# A nanobody against a RelE/ParE family toxin

A phenylalanine ring stands out from a helix, with isoleucines and glutamates around it and a pair of tryptophans farther along the surface. This is our site, on a type II toxin-antitoxin system RelE/ParE family toxin from Gammaproteobacteria.

Here is the target: MEIKWLRKAIANIEAEFRYIAEEHPQAAERFINEVWRLTQLLKEQPAMGQEGRVPETRELILHNYPYIIPYRVRNNTIQVLRVFHSHRRTPTKW

And here is the starting nanobody: DVQLQESGGGLVQAGGSLRLSCAASGSSIGFLEMGWWRQAPGKEREFVARISSSGRIELADSVKGRFTISIDSAENTLALQMNRLKPEDTAVYYCFARFVEEYWGQGTQVTVSS

Predicted complex (target, then binder):
């Protein structure tokens, strides 16, 4: 099963990386490596995330970081939809 | 769309040097790491070198002391300086970059003759 990041999800995570990296480049690298590790695990366990707030989606929760990664499975592909700060209001659709 | 394009490959005699370059094009994105892999005929693709966004460098043991990886700030490109080349360095060399997805170039041939 393959993983595809939607363009907006890439923009989300890139913005967070740049923000952290300005002051803490090694911490920014650790953050992205953790995201990478967890999203690679989704290939083997597509249902590992929690049931999403939006129908037909699931959410990957980053335990050590205040971020939530909503995703869905379509056409044998895991689609990464967004990256949100966990205290932000989420939309009713993606 | 991210595209990676290698250049600088060619034929060189053993003991010689080559400098490979990799230009990234497409959407403005940052990479967590960039690097080089190579594949000789009949072998699996193998790691050569990588450089992280924080400047950490890792080289395969087989190329330590001979190859140098760097970012060329004047051209904004990834480079691989290959010195003291050996016939076993003959391979197609691939540029790669990674953020949350992996990106690969099409490869450039390096041939080292004895």
């Amino acid at each position: 099963m393959e993983i595809k990041w939607l363009r907006k999800a890439i923009a989300n995570i890139e913005a967070e990386f740049r923000y952290i990296a300005e002051e803490h480049p090694q911490a920014a690298e650790r953050f992205i490596n953790e995201v990478w590790r967890l999203t690679q695990l989704l290939k083997e366990q597509p249902a590992m995330g929690q049931e999403g707030r939006v129908p037909e989606t699931r959410e990957l929760i980053l335990h050590n970081y205040p971020y939530i990664i909503p995703y869905r499975v379509r056409n044998n592909t895991i689609q990464v939809l967004r990256v949100f700060h966990s205290h932000r209001r989420t939309p009713t659709k993606w | 769309d991210v595209q990676l394009q290698e250049s600088g490959g060619g034929l060189v005699q053993a003991g010689g040097s080559l400098r490979l370059s990799c230009a990234a094009s497409g959407s403005s994105i940052g990479f967590l790491e960039m690097g080089w892999w190579r594949q000789a005929p009949g072998k699996e693709r193998e790691f050569v070198a990588r450089i992280s966004s924080s400047g950490r460098i890792e080289l395969a043991d087989s190329v330590k002391g001979r190859f140098t990886i760097s970012i060329d700030s004047a051209e904004n490109t990834l480079a691989l300086q290959m010195n003291r080349l050996k016939p076993e360095d003959t391979a197609v060399y691939y540029c790669f970059a990674r953020f949350v997805e992996e990106y690969w170039g099409q490869g450039t041939q390096v041939t080292v003759s004895s």

Every structure and every effect on binding we discuss is a computed estimate, untested by experiment. Residues are numbered sequentially along each chain, with no antibody numbering scheme.

At the start, the binder's CDR1 lies near the target's E14 and F17, and CDR2 hydrogen-bonds to target E29. CDR3 stretches from target F17 to W5 and W36. We compare each mutant with the working design, the best so far, and carry its edits forward only if it does better.

## The rim and the tryptophans

We begin with S28→R + E102→N. Binder S28 grazes the target's E14 and R18, while binder E102 rests against target W36. The pair is computed to be unfavorable. The arginine only brushes target E14, with no salt bridge, and the asparagine hardly reaches W36. Thinner packing on the tryptophan may contribute, but we cannot separate the edits.

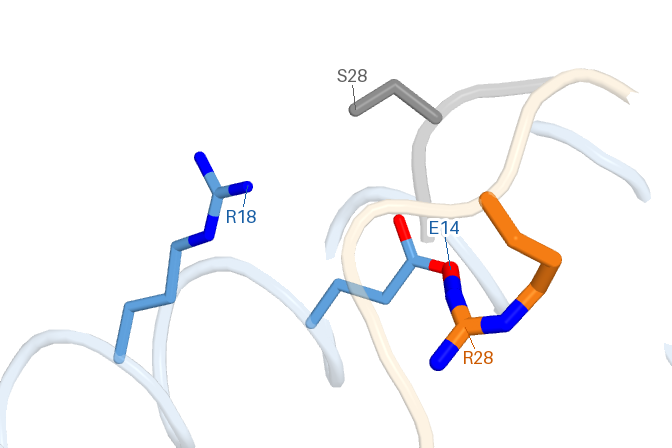
S28→R beside target E14 and R18, with the old side chain in gray, the new one in orange and target residues in blue. Dashes in these pictures mark polar contacts in a single prediction; the text counts only contacts that most of the models share.

Next is V100→Y, at a valine that sits against the target's W5 and I13. This edit is computed to be unfavorable. The tyrosine keeps those neighbors and adds target I10, and CDR1 picks up target R18. Across the interface, however, binder S52, S53 and S54 lose hydrogen bonds to target E29. The larger side chain probably shifts the whole binder.

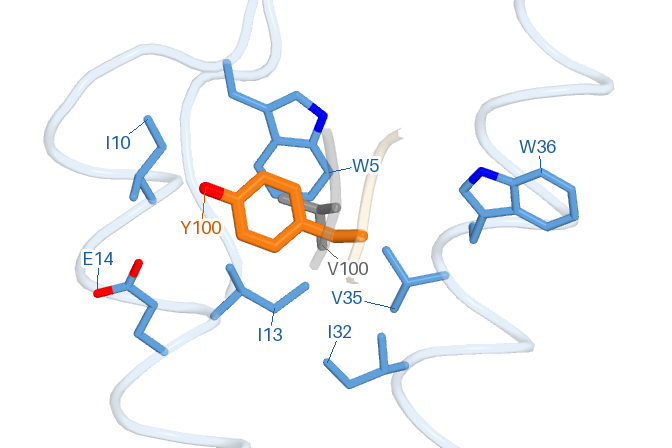
V100→Y among target W5, I10, I13 and W36.

## Around the target's F17 and E29

Now take L32→I + S52→T. The binder's leucine touches target F17, E29 and I32, and its serine hydrogen-bonds to that same E29. Together the edits are computed to be favorable, and both enter the working design. Binder I32 stays against target F17 and I32 but leaves E29. Binder T52 keeps the hydrogen bond, and binder S54 now meets target P25. Both new residues are beta-branched and may steady the loops, though neither can claim the credit alone.

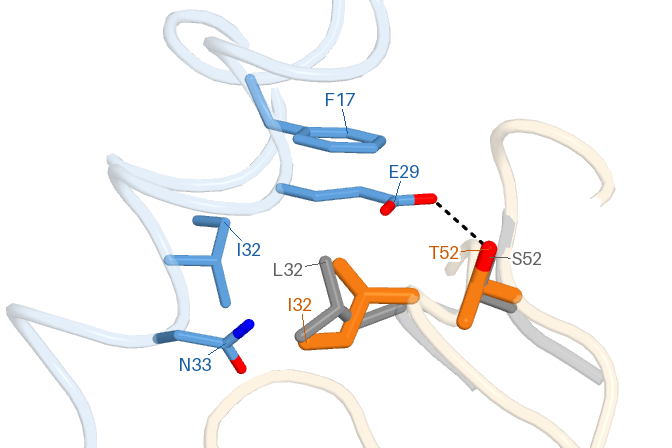
L32→I + S52→T facing target F17, E29 and I32.

In I29→K + R56→K, we replace an isoleucine lying against target E14 and an arginine that forms a salt bridge with target E29. The result is computed to be about neutral, so the working design stands. Binder K29 still leans on target E14, while K56 finds no lasting partner. Perhaps the salt bridge is worth little, or perhaps the edits offset each other.

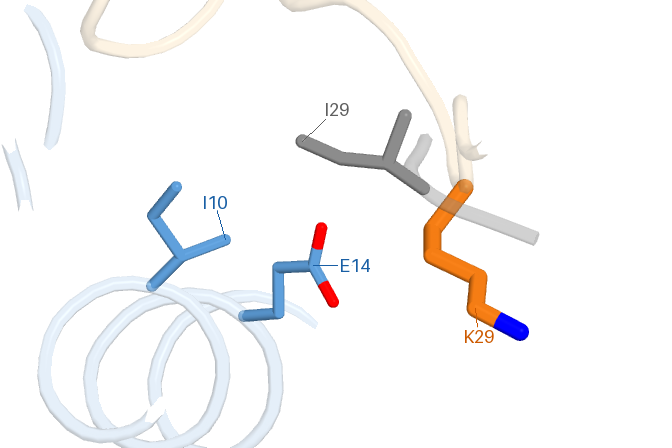
I29→K near target I10 and E14.

What about F99→R? This CDR3 phenylalanine nestles among the target's I13, E14, F17 and I32. The swap is computed to be strongly unfavorable. Of those neighbors, arginine retains only E14, and CDR2 loses its contact with target P25 and its salt bridge to target E29. A charged group is likely a poor substitute for a ring in this largely hydrophobic hollow, even with a glutamate nearby.

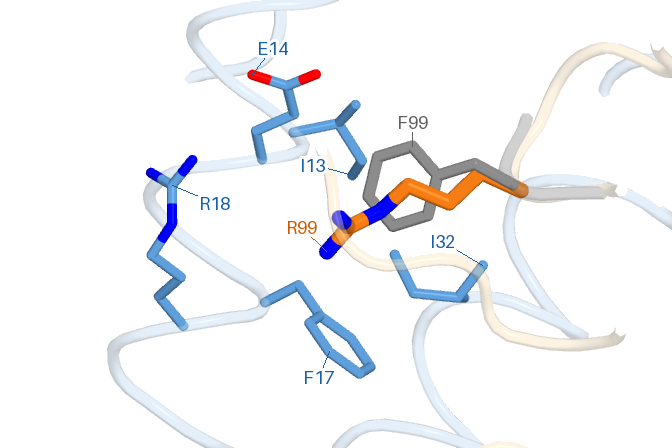
F99→R amid target I13, E14, F17 and I32.

We move to CDR2 for S54→H. The serine touches target P25 and hydrogen-bonds to target E29 through both side chain and backbone. Histidine here is computed to be unfavorable. It lies against target Q26 and still bonds to E29, but the backbone bonds from binder positions 53 and 54 disappear, as does the bond from binder T52. The ring seems too bulky for the loop to close around the carboxylate.

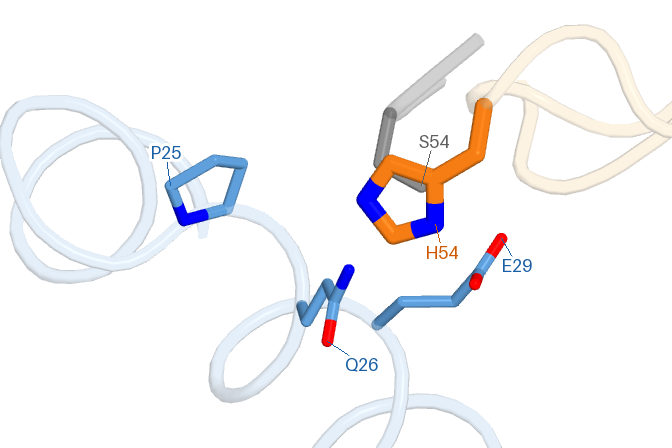
S54→H beside target P25, Q26 and E29.

G30→V adds a side chain where the binder has only a backbone hydrogen bond to target E14. The change is computed to be favorable, and we carry it forward. Valine gives up that bond and settles against target E14 and F17. Binder S28 now hydrogen-bonds to E14, while binder R56 loses its salt bridge. The gain plausibly comes from covering more of the target's ring and stiffening CDR1.

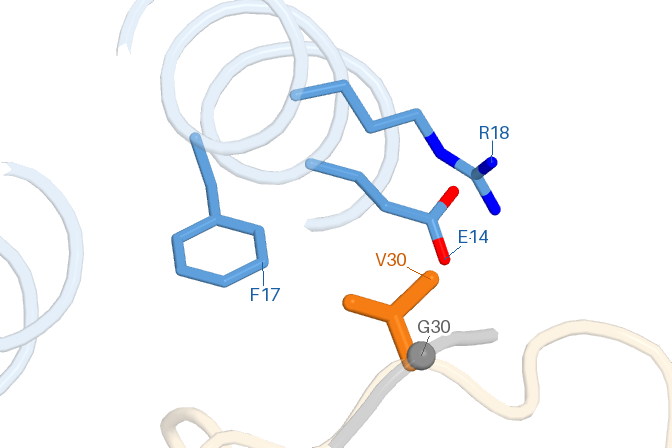
G30→V next to target E14, F17 and R18.

F99→Y adds just a hydroxyl to the ring held among target I13, E14, F17 and I32. It is computed to be strongly unfavorable. The tyrosine keeps most of that packing and hydrogen-bonds to the backbone of target I13. But binder S28 and V30 lose target E14, and binder S54 loses target P25. Making room for a polar tip may push the neighboring loops out of place.

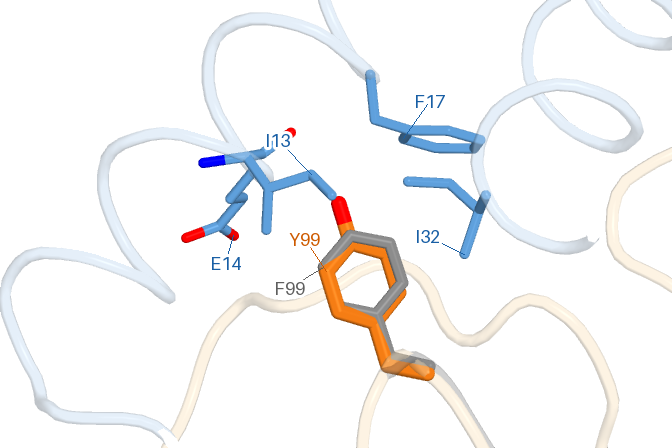
F99→Y with target I13, E14, F17 and I32.

## Across the site to W5

The next mutant is S53→R + E101→D. Binder S53 holds target E29 through backbone and side-chain hydrogen bonds, and binder E101 lies on target W5. This combination is computed to be highly unfavorable. The aspartate stays on W5 and adds a hydrogen bond to it, but the arginine leaves target E29 for F17. Binder T52 also lets go of E29, and binder S28 of target E14. I suspect the disrupted CDR2 network, although neither edit is tested alone.

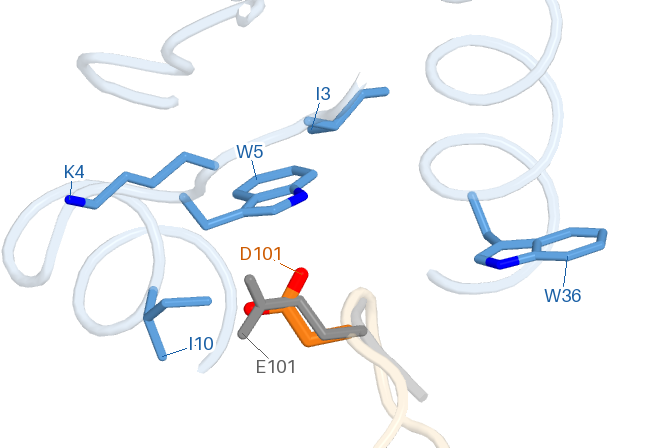
E101→D near target K4, W5 and I10.

With V100→M, a flexible chain replaces the valine against target W5 and I13. The effect is computed to be strongly unfavorable. Methionine keeps W5 and reaches target I10 and I32, but leaves I13, and binder E101 comes off W5. As with tyrosine, a longer reach appears to disturb contacts that the compact valine allows.

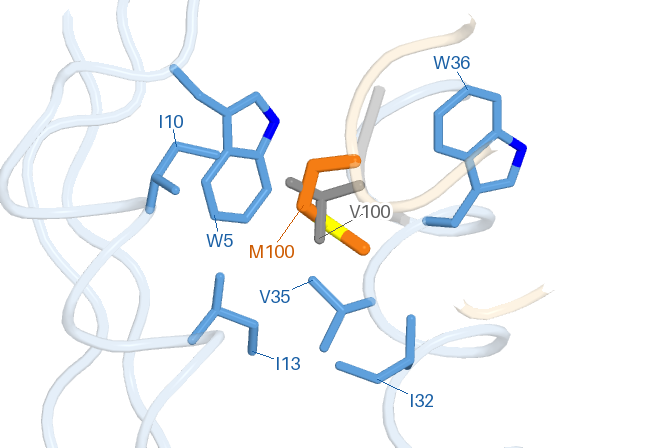
V100→M among target W5, I10, I13 and I32.

## The hydrophobic center

I32→F + F99→L trades aromatic and aliphatic side chains between loops. Both original residues contact target F17 and I32, and binder F99 also reaches target I13 and E14. The exchange is computed to be very unfavorable. The nanobody adopts a different pose, with its F32 only skimming target N33 and its L99 against target F17, E29 and I32. Hydrophobicity alone is apparently not enough, and where each shape sits matters.

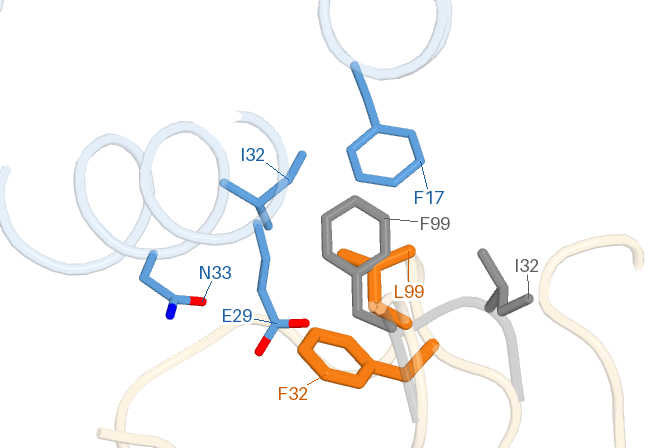
I32→F + F99→L near target F17, E29, I32 and N33, with the old binder laid onto the new pose.

Consider F99→T + E101→F, which removes the ring beside target I13, E14, F17 and I32 and puts one in place of the glutamate on target W5. Strongly unfavorable is how this pair is computed to come out. Binder F101 meets target W5 and I10, but T99 merely grazes target I32 and W36. CDR1 loses contacts with target E14, and binder E102 leaves W36. Packing at the edge probably cannot make up for an emptied center.

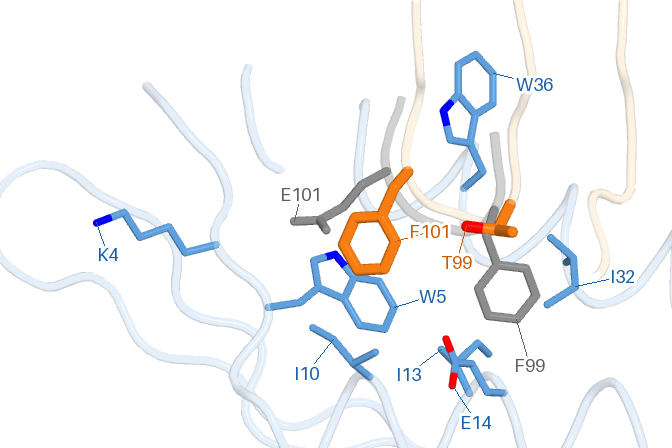
F99→T + E101→F with target W5, I10, I13, I32 and W36.

## The glutamates and the surfaces beside them

In S28→T + S54→F, both serines start with hydrogen bonds, binder S28 to target E14 and binder S54 to target E29. The latter also touches target P25 and Q26. The mutant is computed to be unfavorable. The threonine has no stable contact. The phenylalanine lies against target F17, P25 and E29, but binder positions 52 through 54 all lose their hydrogen bonds to E29. Covering a carboxylate while removing its partners is likely costly, though the threonine may share the blame.

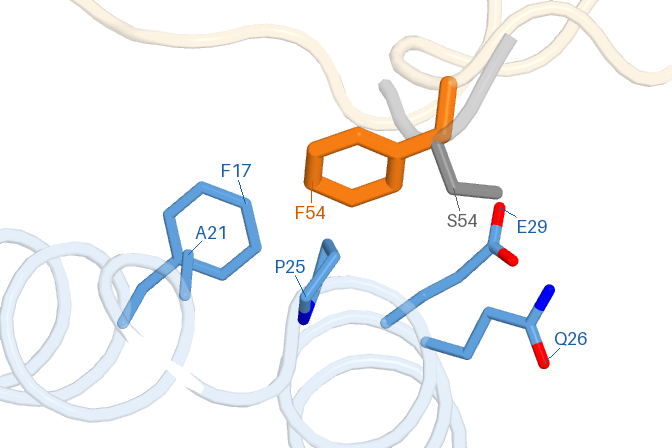
S54→F near target F17, P25, Q26 and E29.

V30→L + V100→F enlarges the binder's valine against target E14 and F17, along with its valine against target W5 and I13. These edits are computed to be severely unfavorable. No reliable binding pose emerges, so we have no contacts to explain the result. Crowding is only a guess.

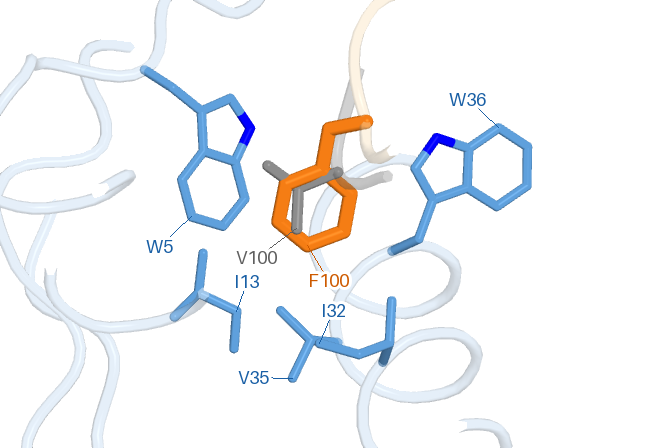
V100→F with target W5, I13, I32 and W36.

T52→R + S54→K brings positive charge to positions that hydrogen-bond to target E29, with binder S54 also touching target P25 and Q26. Binding is computed to change unfavorably. The arginine scarcely meets E29, and the lysine contacts only Q26. Neither forms a salt bridge, which suggests that these chains are too long to place their charges on the glutamate.

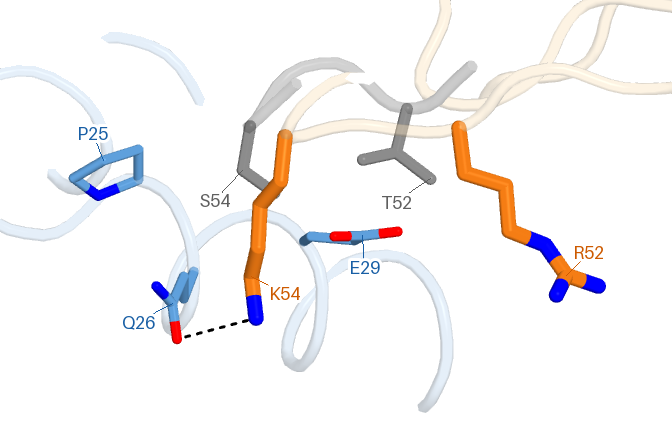
T52→R + S54→K around target P25, Q26 and E29.

S28→P + T52→E replaces the hydroxyls that bond to target E14 and E29, respectively. This pairing is computed to be unfavorable. The proline contacts target I10 instead of E14, binder E52 sits close to the like charge of target E29, and binder S54 loses target P25. Repulsion and lost hydrogen bonds could both contribute.

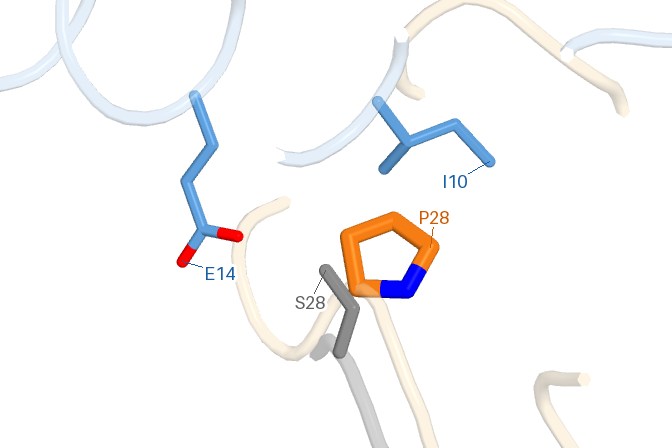
S28→P near target I10 and E14.

Then comes F99→S, at the ring surrounded by target I13, E14, F17 and I32. The edit is computed to be heavily unfavorable. Serine makes only glancing contact with target I32 and W36, and binder S28 loses its bond to target E14. Such a small side chain presumably leaves the hollow unfilled.

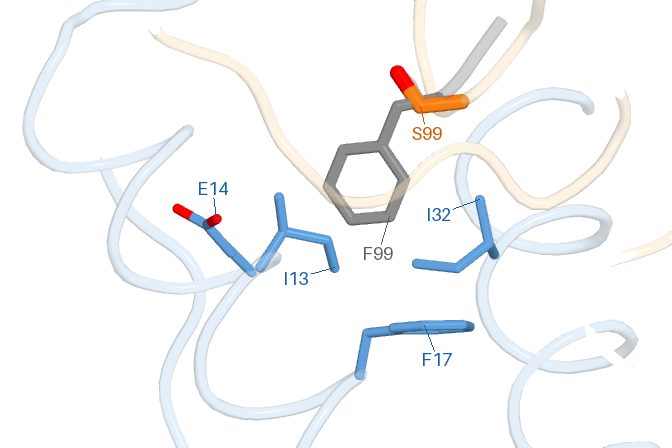
F99→S amid target I13, E14, F17 and I32.

## The whole interface

Our best design carries G30→V + L32→I + S52→T. It is computed to be favorable relative to the start, and its interface is modeled with confidence.

Its sequence is: DVQLQESGGGLVQAGGSLRLSCAASGSSIVFIEMGWWRQAPGKEREFVARITSSGRIELADSVKGRFTISIDSAENTLALQMNRLKPEDTAVYYCFARFVEEYWGQGTQVTVSS

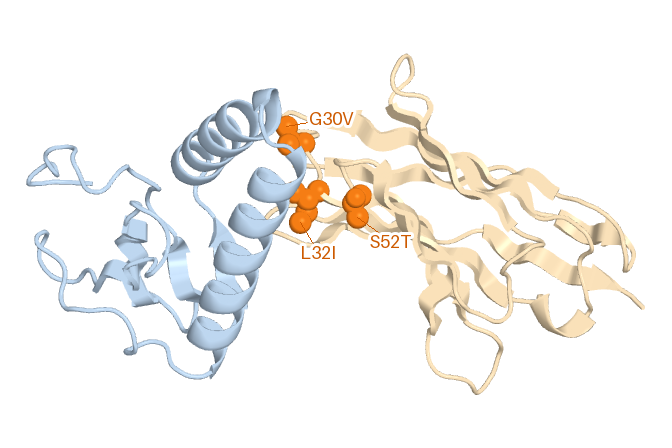
The final complex, with the target in pale blue, the binder in pale orange and the side chains that differ from the start as orange spheres.

So what does this target want? At the center, the predictions favor phenylalanine at binder position 99, against target I13, E14, F17 and I32. Every mutant that replaces it is computed to be strongly unfavorable, even the tyrosine. Around it, they favor compact, branched hydrophobic residues: binder V30 and I32 on target F17, and binder V100 against target W5 and I13.

For the target's glutamates, the predictions favor short hydroxyl side chains. Binder T52, S53 and S54 surround target E29, helped by their backbone, and binder S28 bonds to target E14. At the far end, binder E101 rests on target W5, R98 and E102 rest on target W36, and R98 bonds to target N33, though none of these positions is tested alone.

The predictions argue against extra bulk at binder position 100, against large or charged residues at positions 52 through 54, and against any new contact that comes at the expense of the hydrophobic center or the hydrogen bonds to target E29.